Interviewer: The target is DNA repair protein RecO from the Parcubacteria group, possibly a single domain of it.

Target sequence: MSNGLYQTEGIILNRLDVGEADRILTVFTKDFGLLRLFGRGTRRVSSKLNKFLNLFSYGRFSFVSGKETWHLIDAEDLERFGEDKFETLGRASNFIGRFCRGEGQEEKLWEAFLTFIKSGDELLFYARGLAALGYLDEKEIAKNSREDLARLTKDAIARSQL

Starting minibinder: SKESWTKGEKDLFGDLLKENVYRAFQLAYHEKRNGFLKSANEYFALGKKLATPEQIKSNEAKFESL

Backbone model:
């Protein structure tokens, strides 16, 4: 295994305080799926990274492999969402955390997310996300009214849980 | 907008919203139990933005008791 520096775009879906000065960040990423990054010292007043590590920050994150976890090295903003987006982003992040299977690139899910951020179309995000993950036939998306697609999406979510 | 949602969309997004409200409050409780009061209050404020008045009332009582 290479111990190189890795970099990817991502959005922070969850942030937890740990220990005296540290954080664990859950980041949905372009190149690595859902990552957990350990942010050593990122709770300290002196931390230069702290301002880039808010819930729903969209940024570029640099990290290295540690023994048991990924370690955050650097972060920078690429986009800032206003509070008016937090309800919608909250639902989307919950969906991603529930259905993304952890580390490993999810290219189609990432592209569906980017399309959703630009369009604001939340239903199409869930439908396309489920199709990317194999829970829905992609052909059904264009064939159905929004009402029928919403029901297919809800049914697919229900089937995935059992 | 919420006004333009079909019944199916209201049901789907309602289900996802309930999970999001639950998660926000559970994270607030987790952080408070571990002594991270600033983080706990931030998650609790997020939960309150998403919750109904009934959900706020019941969760405030639990949060205060921790």
């Amino acid at each position: 295994m290479s111990n190189g520096l890795y970099q990817t775009e991502g959005i922070i879906l969850n942030r937890l305080d740990v220990g005296e000065a540290d954080r664990i960040l859950t980041v949905f990423t372009k190149d690595f799926g859902l990552l957990r990054l350990f942010g050593r010292g990122t709770r300290r007043v002196s931390s230069k990274l702290n301002k880039f590590l808010n819930l729903f920050s969209y940024g570029r994150f640099s990290f290295v492999s540690g023994k048991e976890t990924w370690h955050l090295i650097d972060a920078e903003d690429l986009e800032r969402f206003g509070e008016d987006k937090f309800e919608t982003l909250g639902r989307a992040s919950n969906f991603i955390g529930r259905f993304c299977r952890g580390e490993g690139q999810e290219e189609k899910l990432w592209e569906a997310f980017l399309t959703f951020i630009k369009s604001g179309d939340e239903l199409l995000f869930y439908a396309r996300g489920l199709a990317a993950l194999g829970y829905l036939d992609e052909k059904e998306i264009a064939k159905n009214s929004r009402e029928d697609l919403a029901r297919l999406t809800k049914d697919a979510i229900a089937r995935s849980q059992l | 907008s919420k006004e333009s949602w079909t019944k199916g969309e209201k049901d789907l997004f309602g289900d996802l919203l309930k999970e999001n409200v639950y998660r926000a409050f559970q994270l607030a409780y987790h952080e408070k139990r571990n002594g991270f009061l600033k983080s706990a209050n931030e998650y609790f404020a997020l939960g309150k933005k998403l919750a109904t008045p009934e959900q706020i009332k019941s969760n405030e009582a639990k949060f205060e008791s921790l």

Designer: All structures and outcomes here are computed predictions, with no experimental confirmation.

Interviewer: What happens to binding in the K7L/L27K/F36M variant?

Designer: It likely drops sharply against the starting design, our reference, and no reliable complex is predicted. In the reference, binder Lys7 hydrogen-bonds through its backbone to target Glu147, Leu27 grazes target Asn14 and Leu16, and loop residue Phe36 rests on target Asp17, Val18 and Arg43. Losing that ring or putting a charge at 27 could hurt, but the three edits can't be separated.

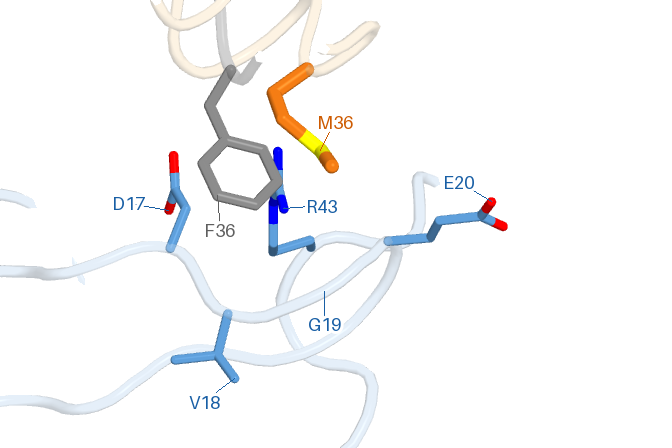
F36M near target Asp17, Val18 and Arg43, with the old side chain gray, the new one orange and target residues blue. These views use one predicted model apiece and draw its polar contacts as dashes; the discussion ignores those that don't recur across predictions.

Interviewer: Is binding to the target enhanced by L16A?

Designer: No, it is predicted to be greatly diminished, with no dependable pose. Binder Leu16, in the first helix, lies against target Arg91 and Tyr126. Alanine is probably too short to cover that arginine's hydrocarbon stem and the tyrosine ring.

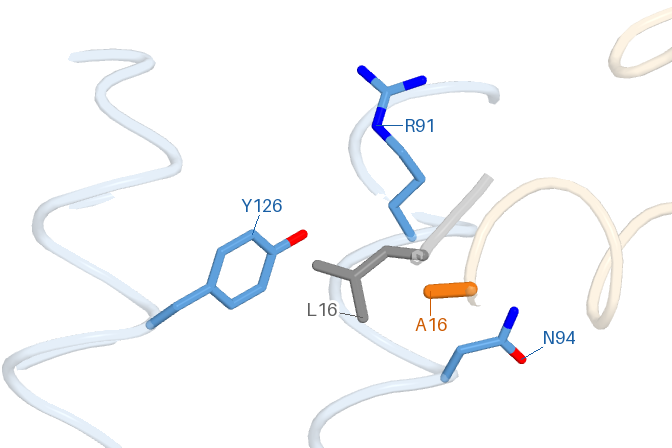
L16A with target Arg91, Asn94 and Tyr126.

Interviewer: Were the binder to carry R23A, how would it fare?

Designer: Likely far worse than the reference, and its placement becomes uncertain. Binder Arg23, also in the first helix, only brushes target Asn14 and Asn94. Its length or charge may matter, but such light contacts don't explain so large a loss.

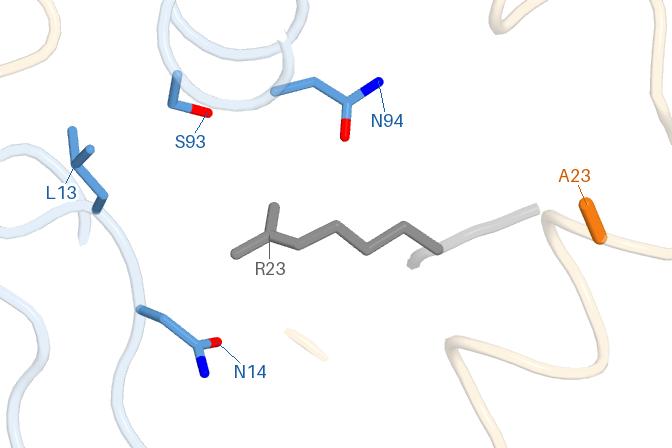
R23A laid onto the earlier design's pose, with target Asn14, Ser93 and Asn94.

Interviewer: Quick question: does K7R make the binder bind better?

Designer: No, it is expected to bind much worse, with no settled pose. Arginine keeps the positive charge, and binder Lys7 bonds to target Glu147 through its backbone, which arginine could also offer. The contacts leave this one unexplained.

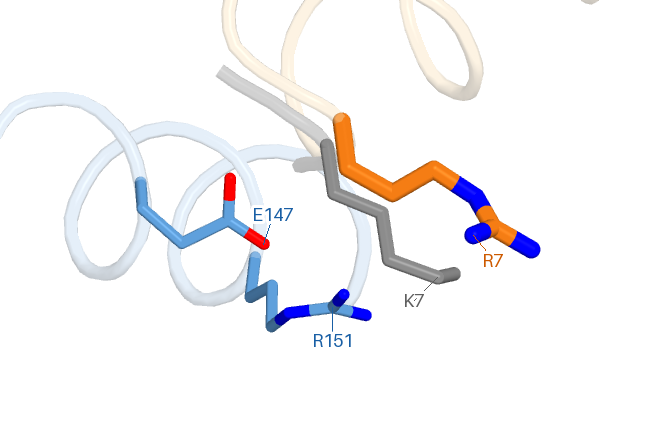
K7R with target Glu147 and Arg151.

Interviewer: Would T6K/L12F/R23T leave the binder binding any differently?

Designer: Yes, far more weakly in the prediction, which finds no trustworthy complex. Binder Thr6, in the loop before the first helix, touches and hydrogen-bonds to target Glu147, while Leu12 sits against target Thr153 and Lys154. Both get larger replacements. Arg23 goes too, and since losing it was costly with alanine, that edit might suffice.

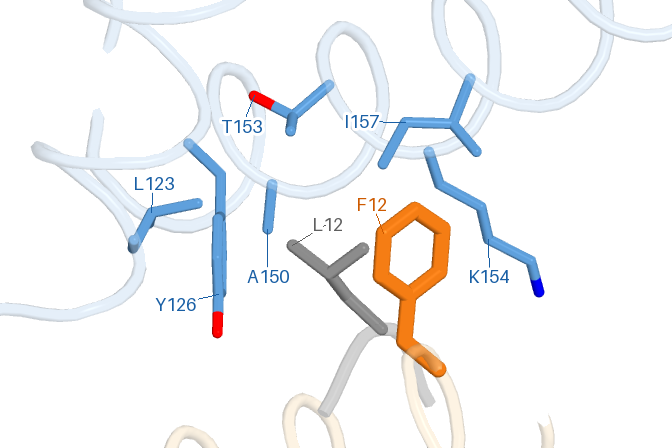
L12F with target Tyr126, Thr153, Lys154 and Ile157.

Interviewer: How does F36Y look for binding?

Designer: Poor: predicted binding deteriorates badly, and the pose is unresolved. Tyrosine keeps the ring that binder Phe36 lays on target Asp17, Val18 and Arg43, adding only a hydroxyl. A hydroxyl can be costly if buried without a partner, but there is no reliable structure to check that against.

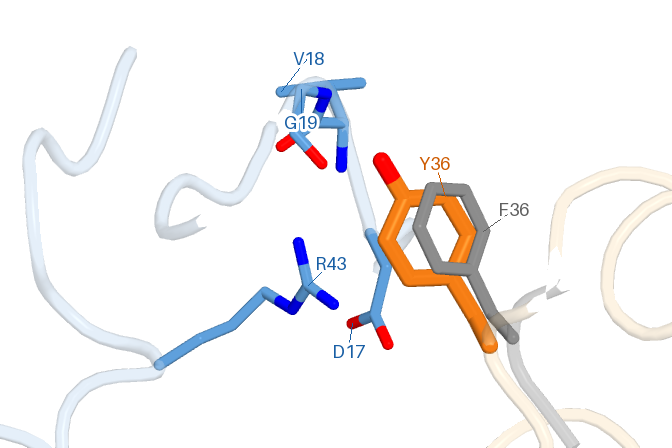
F36Y laid onto the earlier design's pose, with target Asp17, Val18, Gly19 and Arg43.

Interviewer: What happens to binding in the E19D/E31Q/F36Y variant?

Designer: It likely goes up, and this becomes the reference. Binder Glu31, in the first helix, held a negative charge close to target Asp17. Gln31 removes that charge, keeps the hydrogen bond to Asp17's backbone and the contact with target Leu16, and now nestles against Asp17 too. Binder Tyr36 keeps the ring contacts and adds a hydrogen bond to the backbone of target Gly19. Binder Asp19 retains the salt bridge to target Arg98 but loses the hydrogen bond to Asn94.

Relief of repulsion is a plausible reason, though no variant isolates it. F36Y alone fared badly, so its effect seems to depend on the accompanying edits.

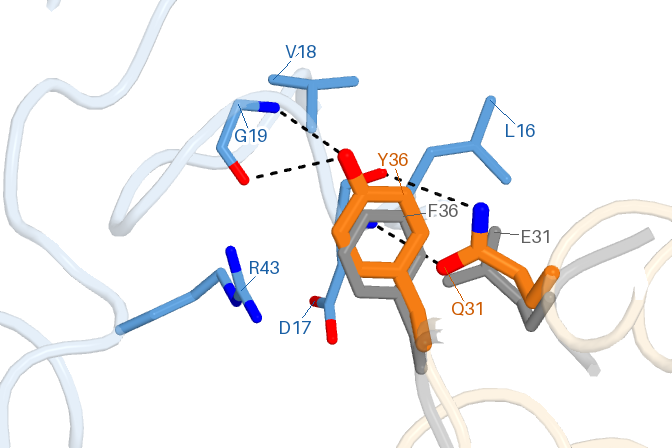
F36Y and E31Q with target Leu16, Asp17, Val18, Gly19 and Arg43.

Interviewer: Is binding enhanced by F13Y/L16F/Y36F?

Designer: No, it is predicted to be essentially unaltered, so the reference stays. In the binder's first helix, Tyr13 keeps phenylalanine's contacts with target Arg91, Glu122, Leu123 and Tyr126 and adds a hydrogen bond to Leu123's backbone. Binder Phe16 reaches beyond leucine's partners to target Phe95 and Ile157. Binder Leu12 gains target Tyr126, but binder Leu17 loses target Arg91, and Phe36 gives up the bond to target Gly19. Gains and losses may cancel, or each may matter little.

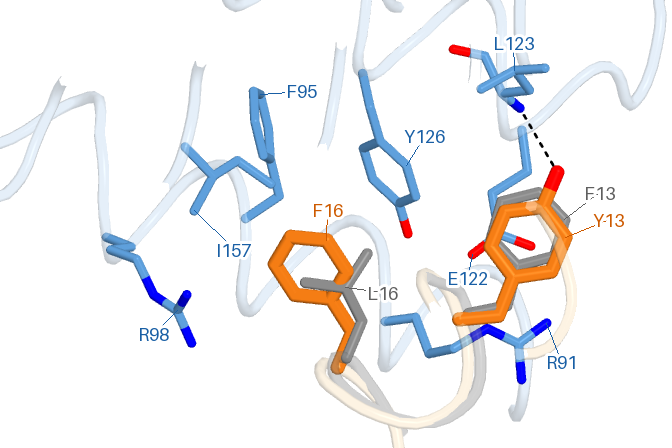
F13Y and L16F with target Arg91, Phe95, Leu123, Tyr126 and Ile157.

Interviewer: Were the binder to carry L12Y/L17D/Y36Q, how would it fare?

Designer: Likely much worse than the reference, with no clear docking position. Binder Leu17 lies against target Glu87 and Arg91, so aspartate could bring one acid close to another. A bulky ring replaces binder Leu12 beside target Thr153 and Lys154, and binder position 36 loses its ring altogether. Any of these could be responsible.

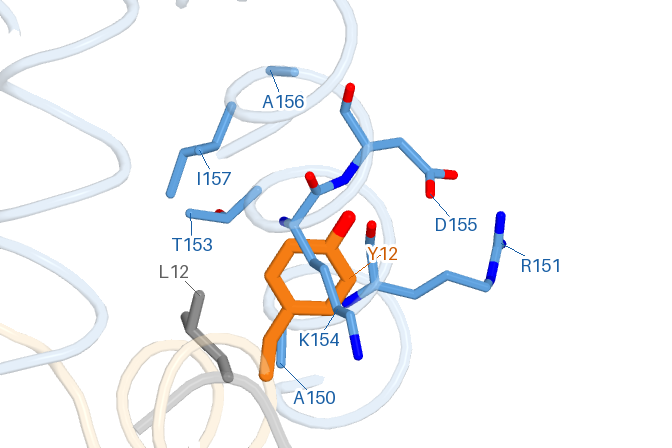
L12Y laid onto the earlier design's pose, with target Thr153, Lys154 and Ile157.

Interviewer: Does Q26K make it bind better?

Designer: No, predicted binding stays about the same, and the edit isn't kept. Binder position 26, in the first helix, makes no lasting contact with the target as glutamine or lysine, so the added charge presumably has no partner.

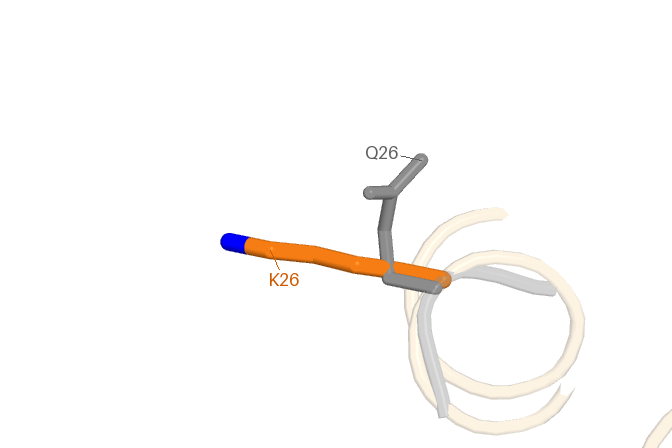
Q26K, with no target residue close enough to draw.

Interviewer: Would R23S leave it binding any differently?

Designer: Yes, it is expected to bind much more weakly, and the pose is again uncertain. In this reference binder Arg23 only skims target Asn94. Yet alanine and serine have each been costly alone, which suggests that a small side chain, polar or not, can't stand in for it.

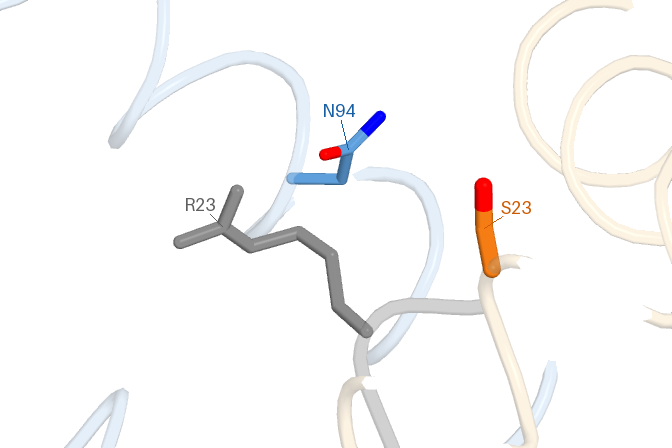
R23S laid onto the earlier design's pose, with target Asn94.

Interviewer: How does L66Q look for binding?

Designer: Promising: predicted binding improves, and this is the new reference. Position 66 is the binder's C-terminal residue, and neither side chain stays in touch with the target. Glutamine generally suits an exposed tail better than leucine, but the contacts offer no explanation for the gain.

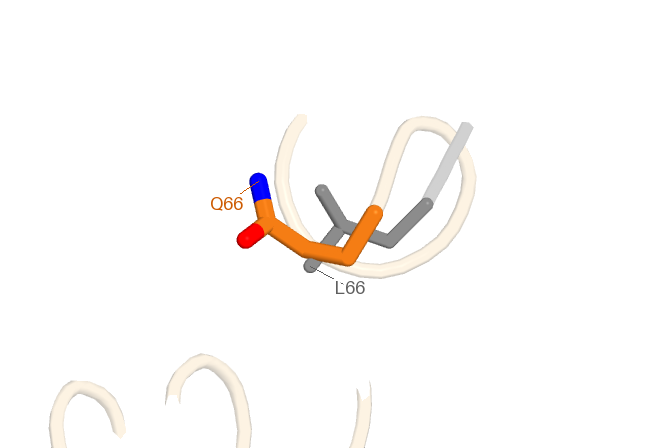
L66Q, with no target residue near enough to show.

Interviewer: What happens to binding with E3Y?

Designer: It likely falls a long way. Binder Glu3, in the N-terminal loop, has no persistent target contact, whereas Tyr3 leans on target Arg146. That arginine is the salt-bridge partner of binder Glu9, so the ring might compete for it, or the lost negative charge might matter. An added contact need not be an improvement.

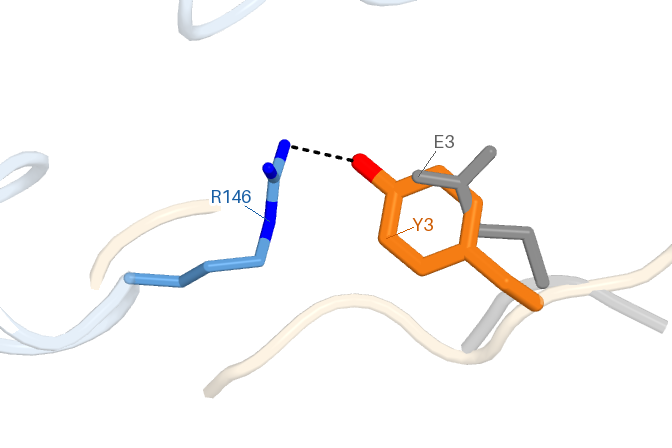
E3Y with target Arg146.

Interviewer: Is binding enhanced by E3I/Q31L/Y43H?

Designer: No, it is predicted to be severely diminished, without a credible pose. Leucine can't make the side-chain hydrogen bond that binder Gln31 offers the backbone of target Asp17. Binder Tyr43, in the second helix, bonds to target Asn14 and the backbone of Arg15, and histidine may be too short for that. Binder Glu3 is replaced again as well, so the blame can't be assigned.

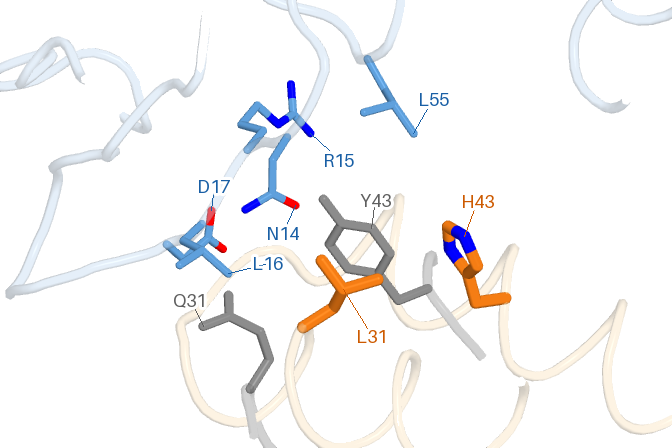
Q31L and Y43H laid onto the earlier design's pose, with target Asn14, Arg15, Leu16 and Asp17.

Interviewer: Were the binder to carry L27E, how would it fare?

Designer: Likely far worse than the reference, with no stable placement predicted. Binder Leu27 sits in the first helix, lightly touching target Asn14 and Leu16. A charge may be hard to accommodate beside that target leucine, which would also fit the earlier variant containing L27K.

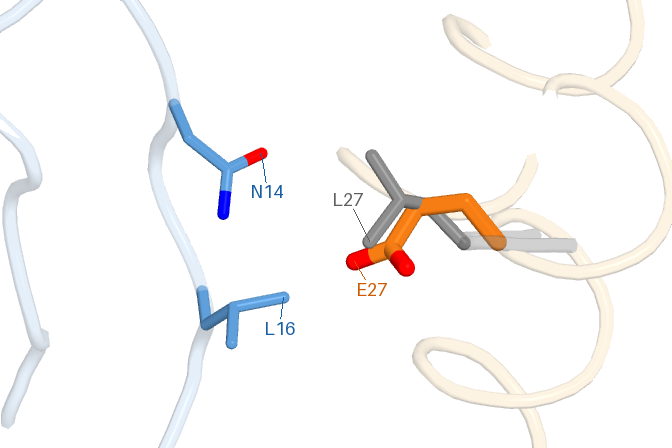
L27E laid onto the earlier design's pose, with target Asn14 and Leu16.

Interviewer: Does N20Y make it bind better?

Designer: Yes, predicted binding goes up greatly, and this becomes the reference. Binder Asn20, midway along the first helix, touches target Gly90. Tyr20 covers both Gly90 and Asn94. Glycine has no side chain, so it leaves a shallow space on the target helix that a broad ring probably fills better than asparagine.

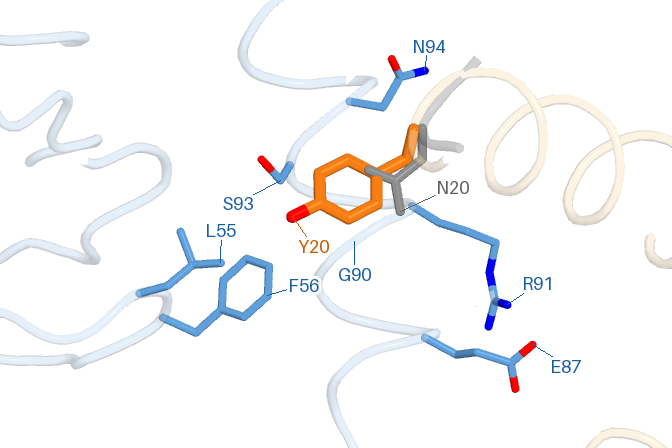
N20Y with target Phe56, Gly90, Ser93 and Asn94.

Interviewer: Would L12I/D15E/E42R leave it binding any differently?

Designer: No, essentially no differently in the prediction, so the reference stands. Binder Ile12 adds target Tyr126 and Ile157 to leucine's contacts, and binder Leu16 picks up target Asn94. Binder Glu15 loses aspartate's salt bridge to target Lys154 and only grazes Arg98, but binder Asp11 takes over the bridge. In the second helix, binder Arg42 turns a salt bridge with target Arg15 into a meeting of like charges. Binder Thr6, Lys7 and Gly8 also lose their hydrogen bonds to target Glu147. Better packing may offset these losses, or those polar contacts may be less important than they look.

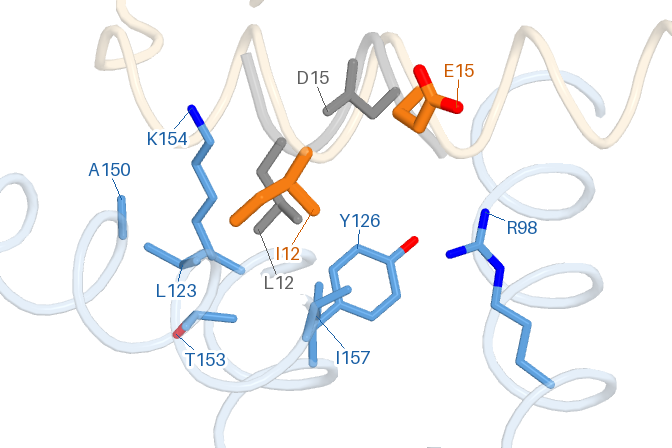
L12I and D15E with target Arg98, Tyr126, Thr153, Lys154 and Ile157.

Interviewer: How does S4D look for binding?

Designer: Unremarkable, with predicted binding unchanged, and it isn't carried forward. Binder position 4, in the N-terminal loop, has no regular target partner before or after, so the new charge probably just faces solvent.

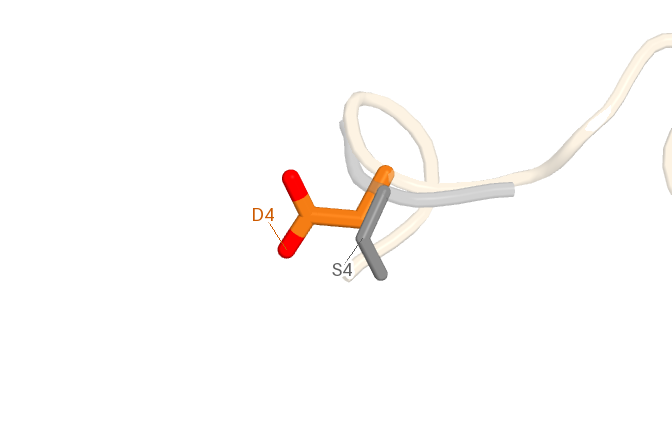
S4D, with no target residue within drawing range.

Interviewer: What happens to binding in the L17N/Y20F/L27N variant?

Designer: It likely stays put, and the reference holds. Binder Asn17 keeps contact with target Arg91 but loses Glu87. Binder Phe20 still covers target Gly90 and trades Asn94 for Phe56, suggesting that the ring matters more than the hydroxyl. Binder Asn27 hydrogen-bonds to target Asn14 and rests against target Leu16. In this combination a neutral polar residue is tolerated at 27, where glutamate alone was not.

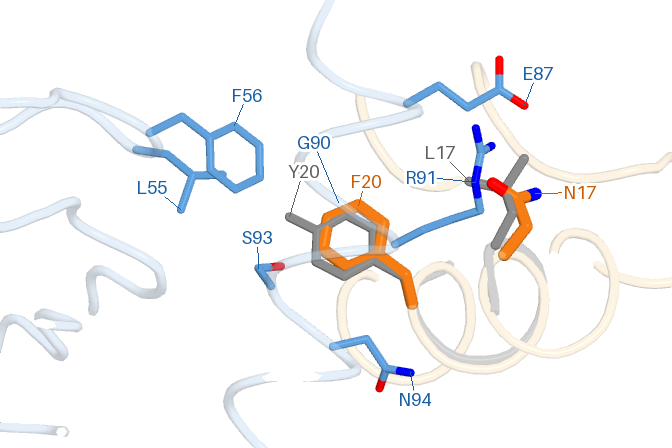
Y20F and L17N with target Phe56, Glu87, Gly90, Arg91 and Asn94.

Interviewer: Which design comes out best overall?

Designer: The one carrying E19D/N20Y/E31Q/F36Y/L66Q. It is predicted to bind far better than the start, with a confidently modelled interface.

Its sequence is: SKESWTKGEKDLFGDLLKDYVYRAFQLAYHQKRNGYLKSANEYFALGKKLATPEQIKSNEAKFESQ

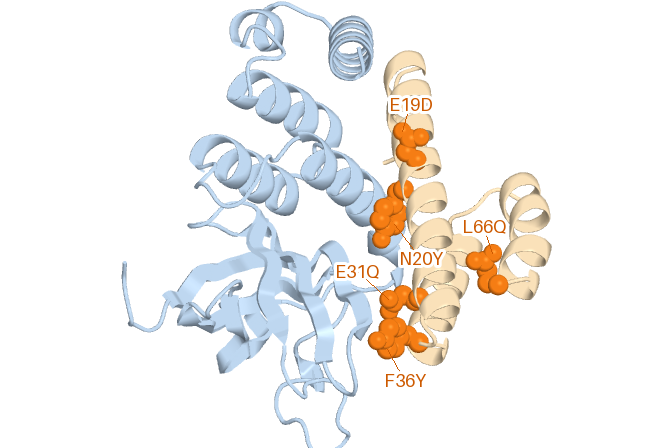
The whole final complex, with the target pale blue, the binder pale orange and side chains that differ from the start as orange spheres.

Interviewer: What does this target want from a binder?

Designer: Along the target's helices, the predictions favor sizeable hydrophobic side chains: a ring at binder position 13 and leucine or perhaps phenylalanine at 16, against target Arg91 and Tyr126, with leucine or isoleucine at 12. The clearest single gain comes from an aromatic at 20, over target Gly90. They also favor binder Arg23, which hydrogen-bonds to target Ser93 in the final model.

Along the target strand from Asn14 to Val18, they favor neutral glutamine at binder position 31, paired with a ring at 36, and an uncharged residue at 27. Binder Tyr43 supplies hydrogen bonds there, though it is never changed alone. Salt bridges from binder Lys2, Glu9 and Lys49 to target Glu87, Arg146 and Glu83 persist but are untested, while those from binder Asp15 and Glu42 can be lost in combination at no net predicted cost.

The predictions argue against small residues at binder positions 16 and 23, an acid at 27, and F36Y without its companion edits. They also favor keeping binder Glu3 and Lys7 and using glutamine at 66, although the contacts don't establish why.